Variants of a minibinder against lysozyme

A tryptophan in a surface loop was the most distinctive residue of this site on lysozyme, an enzyme that cleaves bacterial cell walls. Around it lay prolines, acidic side chains and the partly hydrophobic face of a helix. Each effect reported here rests on a computed assessment of a predicted structure, and nothing was measured.

Target sequence: MDIEKCKAEIKRHEGEVLEIYEDSLGYKTLGIGHLCQPEDPEYAWDIGTKVPQEVVDMYYESDFDKHLKETVHVFGDEKDFYALPENIQHVLVNMCFNLGGTRFSKFRNMLSACREHDWEKMAAEMEDSRWFKQVGRRSVELQASVLNTV

Starting binder, 65 residues: SDEELVKSLSVQTVFAIMVAVQEDAPLASDNPDYKRASRFLKTASSAELFGLYQHARDRWRAALQ

The binder met the site with two helices. Helix 2 lay against that tryptophan, W45, and the target's K50 to Q53 stretch. Helix 4 ran across target E54, V55 and M58 to reach E39, D40 and P41. Each trial edited the best design so far, called the parent.

Trial 1. With F15M+R59K, the predicted interface was worse than the parent's. Binder F15 had rested against target E42, W45, K50, V51, P52 and V55, whereas methionine kept only W45, V51 and P52, perhaps a poor substitute for the broad ring. Binder position 59 made no steady contact as either residue, though nearby the salt bridge to target D40 passed from binder R57 to R61.

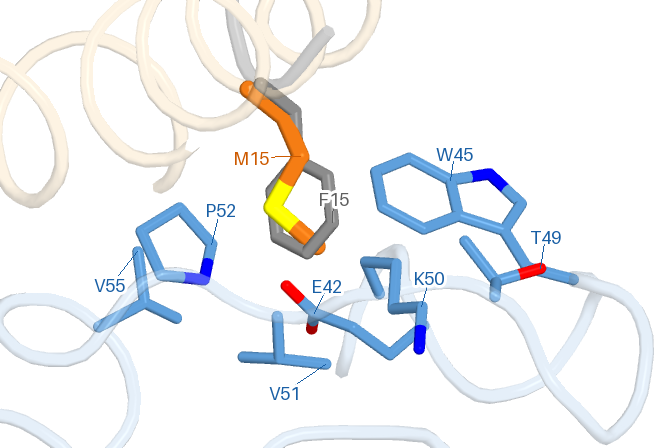
F15M beside target E42, W45, P52 and V55, with the old side chain gray, the new one orange and target residues blue. In every panel, a dashed line is a polar contact in that particular model; the discussion ignores those that don't recur across predictions.

Trial 2. When R57P was introduced, predicted binding was greatly weakened. Binder R57 had formed a salt bridge with target D40, hydrogen-bonded to Y59 and lain against P41 and M58. The variant could not be placed reliably on the target. Proline lacks a backbone amide hydrogen, so it probably disrupted helix 4 besides removing the arginine's contacts.

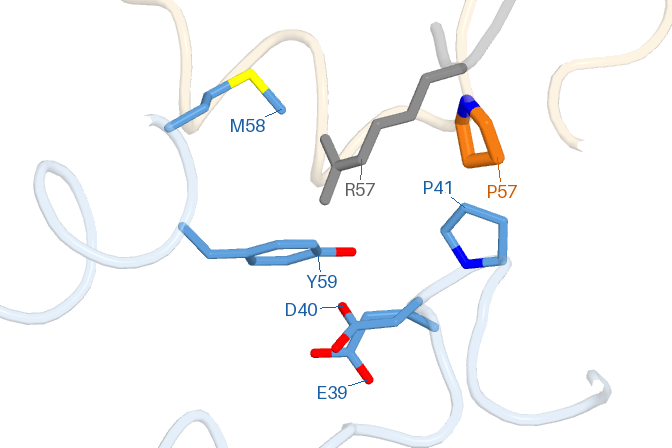
R57P with target D40, P41, M58 and Y59.

Trial 3. F15A+L64R brought a gain in predicted affinity and became the parent. Binder A15 touched only target W45 and P52, while binder V19 gained contact with target V51. Binder R64, like the leucine before it, merely grazed target P38. Removing the ring may have let helix 2 settle more comfortably, but the two edits were not tested separately.

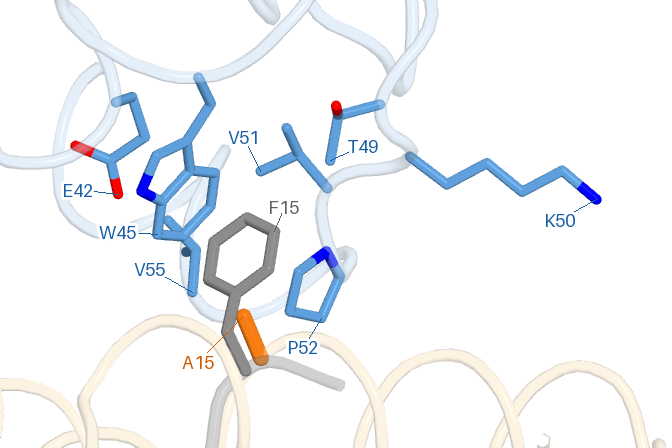
F15A with target W45, V51 and P52.

Trial 4. In the V11I+A15M variant, the binder's modelled hold was weaker. Binder I11 reached target W45 as well as P41, and M15 added target V51, so the extra contacts did not explain the loss. Methionine at 15 had now fared worse than both a larger and a smaller residue, each time with a second edit, which argued against a simple size rule.

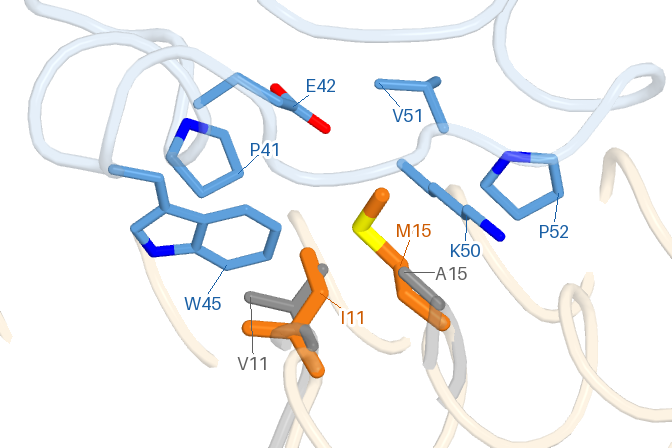
V11I+A15M with target P41, W45, V51 and P52.

Trial 5. For Q22T+L49H, the computed interface was far worse than the parent's. Binder Q22 had touched target P52 and hydrogen-bonded to the backbone of Q53; threonine, presumably too short, made no lasting contact. Binder H49 stayed against target E54 as leucine had. The lost backbone bond was a plausible cause, although histidine could have contributed.

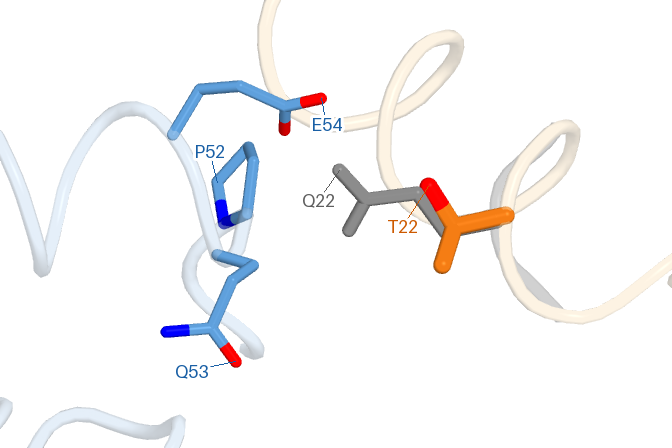
Q22T with target P52, Q53 and E54.

Trial 6. Introducing E23Y+L49R improved predicted binding, and both edits were carried forward. Binder E23 gave up its salt bridge to target K50, and the tyrosine only brushed L18 and K50. Binder R49, however, replaced a packing contact with a salt bridge to target E54, and binder S46 regained a hydrogen bond to that glutamate. Better pairing of this acid probably outweighed the lost bridge.

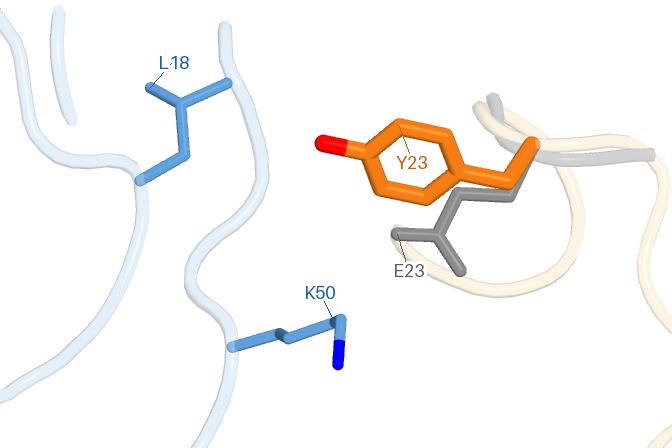
E23Y with target L18 and K50.

Trial 7. R57F+W60K caused a large loss in predicted affinity. In the parent, binder R57 paired with target D40, while W60 spread its ring over target E39, D40 and P41. No dependable binding arrangement emerged for the variant. It still offered a ring and a positive charge, which suggested that their shape and placement mattered.

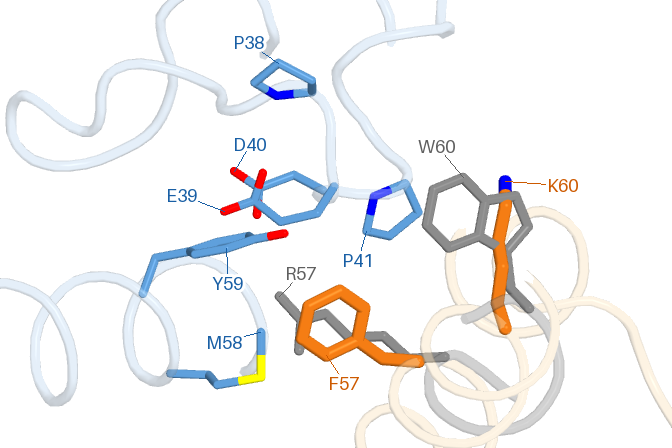
R57F+W60K with target E39, D40, P41 and Y59.

Trial 8. With Q22H+S46R, the modelled hold was much weaker. Binder H22 only grazed target Q53, losing the backbone hydrogen bond. Binder R46 exchanged serine's bond to target E54 for a salt bridge to target D57, and binder R61 lost its bond to the backbone of target E39. The new charge pair apparently could not make up for these losses.

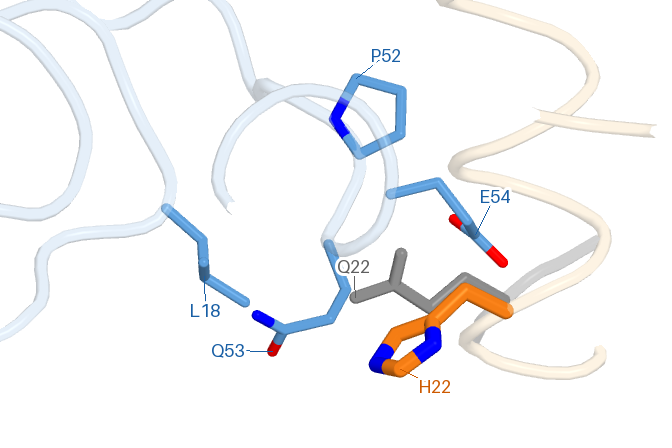
Q22H with target P52, Q53 and E54.

Trial 9. The interface predicted for W60Y+R61L was far worse than the parent's. Beside the tryptophan, binder R61 had bonded to the backbone of target E39 and paired with D40. Leucine could do neither, and tyrosine offered a smaller ring. The binder's position became uncertain, plausibly because it no longer suited this acidic loop.

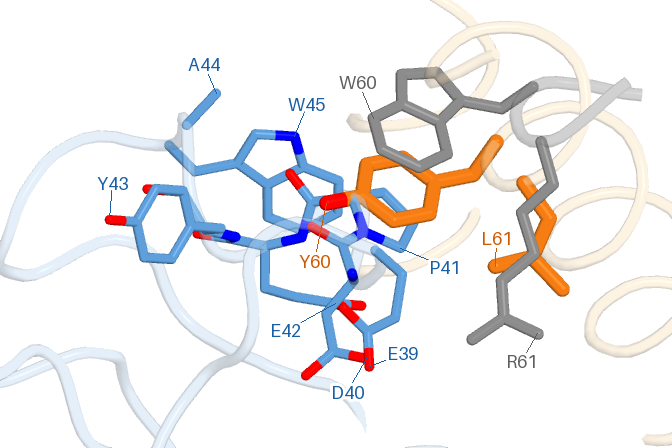
W60Y+R61L laid onto the parent's pose, with target E39, D40, P41 and W45.

Trial 10. When W60V+R61W was introduced, predicted binding fell sharply, and no convincing complex formed. Valine lacked the flat surface that binder W60 had laid over target E39 to P41, and tryptophan at 61 had no charge to offer target D40. Moving the ring one position along the helix seemed to be no substitute.

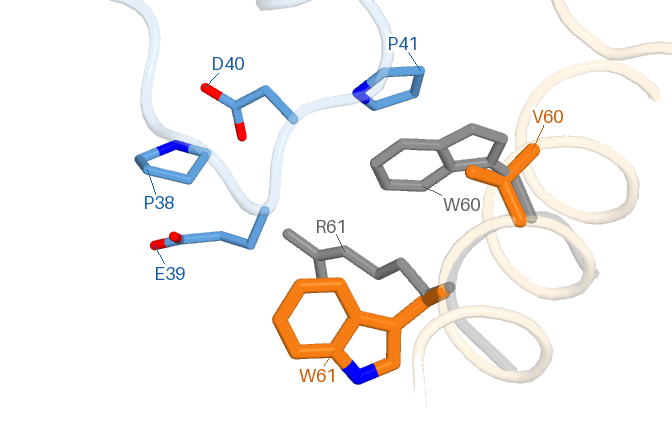
W60V+R61W laid onto the parent's pose, with target P38, E39, D40 and P41.

Trial 11. W60F+R61Y gave a large loss in computed affinity. Binder F60 retained only target P41, while Y61 kept the bond to the backbone of target E39 but not the bridge to D40. The binder shifted, and its R57 lost target P41 and the hydrogen bond to Y59. Two aromatic rings thus appeared insufficient to seat this end of the helix.

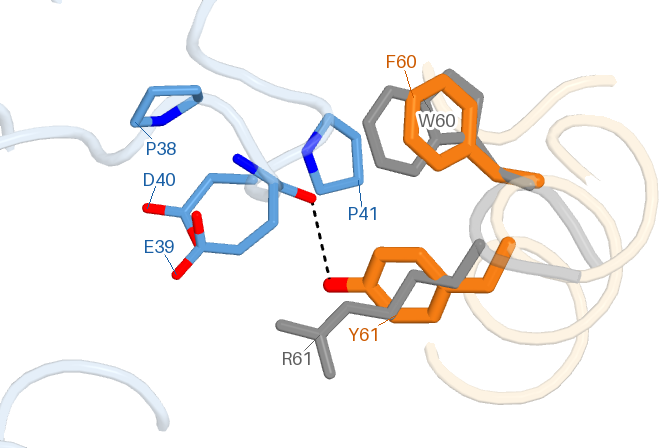
W60F+R61Y with target P38, E39, D40 and P41.

Trial 12. In V19L+R57V, the predicted hold was weaker. Binder L19 met the same target residues as valine had: K50, V51 and P52. Binder V57 still lay against target P41 and M58 but lost D40 and Y59, and binder S46 lost its bond to target E54. The surviving nonpolar contacts may explain why this setback was milder than the others involving position 57.

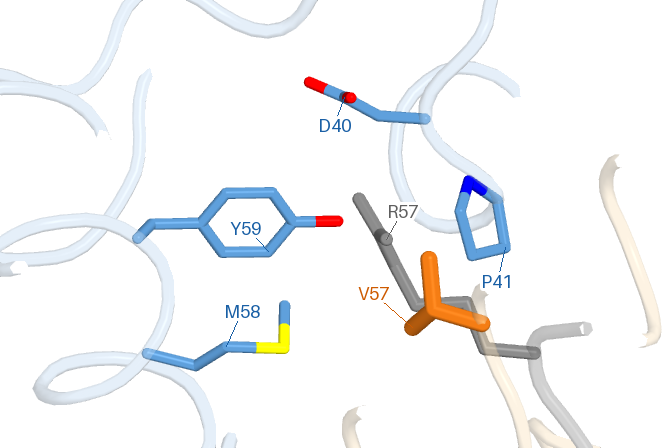
R57V with target D40, P41, M58 and Y59.

Trial 13. For S46F+F50P, the modelled interface was far worse than the parent's. Binder S46 had hydrogen-bonded to target E54, and F50 had covered target E54 and M58. The variant had no well-defined placement. Phenylalanine removed the serine hydroxyl and proline probably distorted helix 4; either could have been responsible.

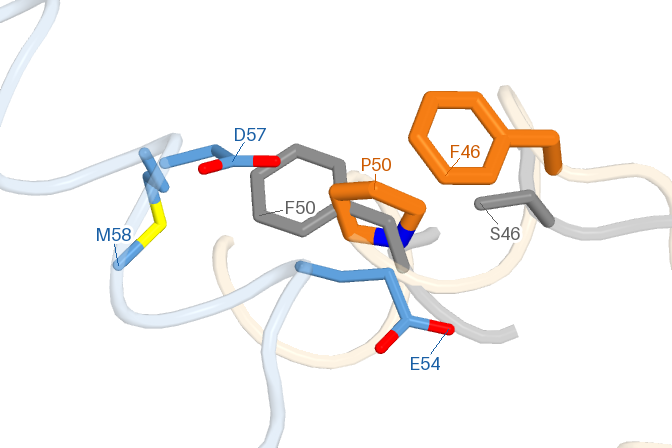
S46F+F50P with target E54, D57 and M58.

Trial 14. Introducing V19W+W60I greatly weakened predicted binding and left the complex unresolved. Binder V19 had fitted against target K50, V51 and P52, where tryptophan may have been too bulky. Isoleucine at binder position 60 meanwhile removed the ring that had covered target E39 to P41, so both helices were altered where they met the target.

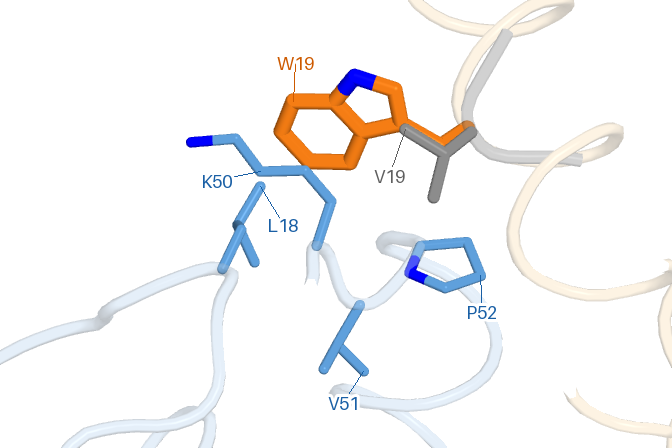
V19W with target L18, K50, V51 and P52.

Trial 15. V19A+Y23D produced a steep drop in predicted affinity, with no reliable docking geometry. Alanine offered less surface than binder V19 to target K50, V51 and P52. Binder Y23 had hardly touched the target, and earlier parents had tolerated an acid there, so suspicion fell more on the lost valine, without proof.

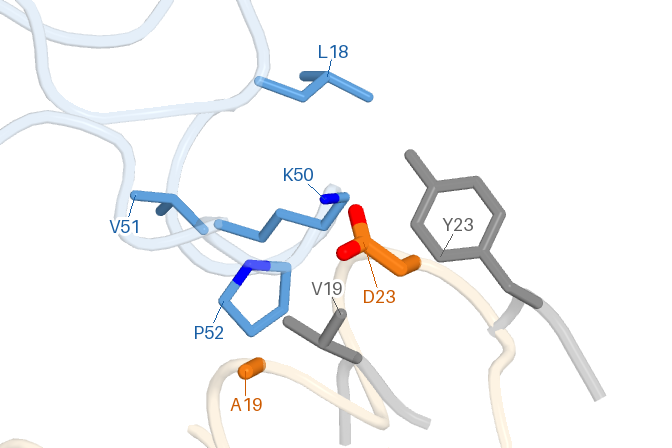
V19A+Y23D laid onto the parent's pose, with target L18, K50, V51 and P52.

Trial 16. In the F50Y+Y53M variant, the computed hold was much weaker and the binder's orientation doubtful. Binder Y53 had hydrogen-bonded to target E42 while resting on V55 and M58, a double role that methionine could not fill. The hydroxyl added at binder position 50 may also have sat poorly near target M58.

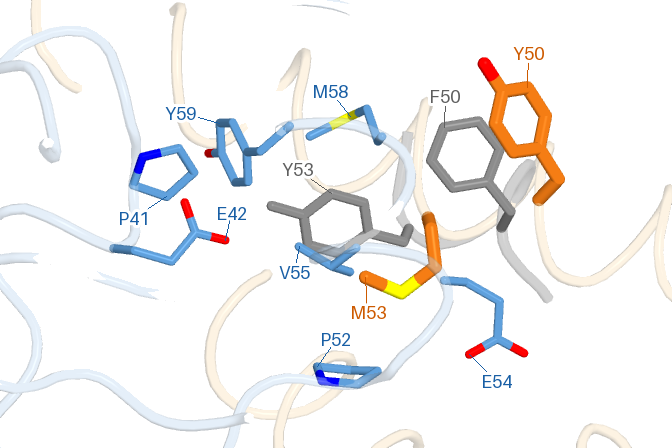
F50Y+Y53M laid onto the parent's pose, with target E42, E54, V55 and M58.

Trial 17. With F50L, the predicted interface was better than the parent's, and the edit was kept. Leucine preserved the contacts with target E54 and M58, while binder S46 gained packing against the former and binder Q54 against the latter. The smaller side chain may have let its neighbours approach. The gain came even though binder R57 lost its bridge to target D40, its bond to Y59 and its contact with M58.

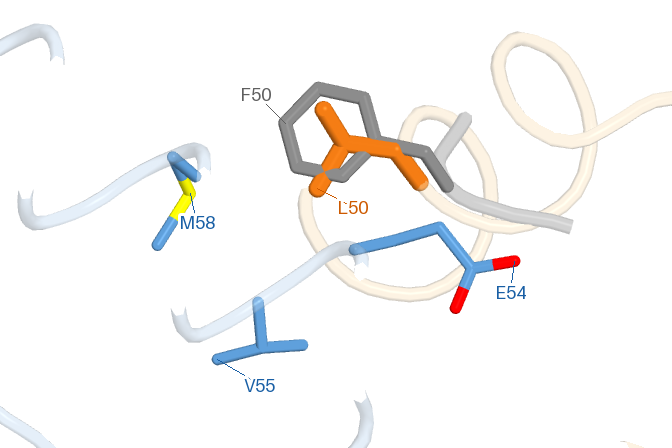
F50L with target E54, V55 and M58.

The best design overall carried F15A+E23Y+L49R+F50L+L64R. Its interface was confidently modelled, and its predicted binding was far better than that of the start.

Final binder: SDEELVKSLSVQTVAAIMVAVQYDAPLASDNPDYKRASRFLKTASSAERLGLYQHARDRWRAARQ

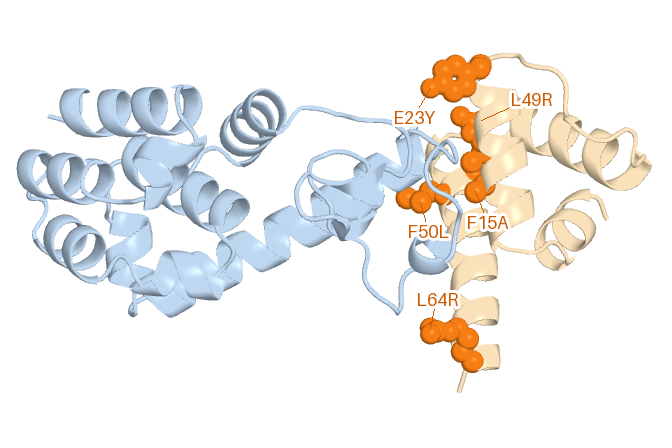
The final complex, with the target pale blue, the binder pale orange and side chains that differ from the start as orange spheres.

On binder helix 2, the predictions favored compact nonpolar residues: alanine at 15 against target W45 and P52, and valine at 19 against target K50 to P52. They also favored a glutamine at 22, long enough to bond to the backbone of target Q53. On helix 4, they favored serine at 46 and arginine at 49 around target E54, leucine at 50 against target M58, and tyrosine at 53 spanning target E42, V55 and M58. The target's acidic E39 to P41 loop was best met by binder W60, flanked by R57 and R61.

The changes to avoid, by the same predictions, were proline in helix 4, methionine at 15, much larger or smaller residues at 19, and replacement of binder Q22, Y53, R57, W60 or R61. Only R57P and F50L were tested alone, so the other preferences remain inferences from paired edits. Overall, the models favored well-fitted side chains and polar partners for the target's acids over added bulk.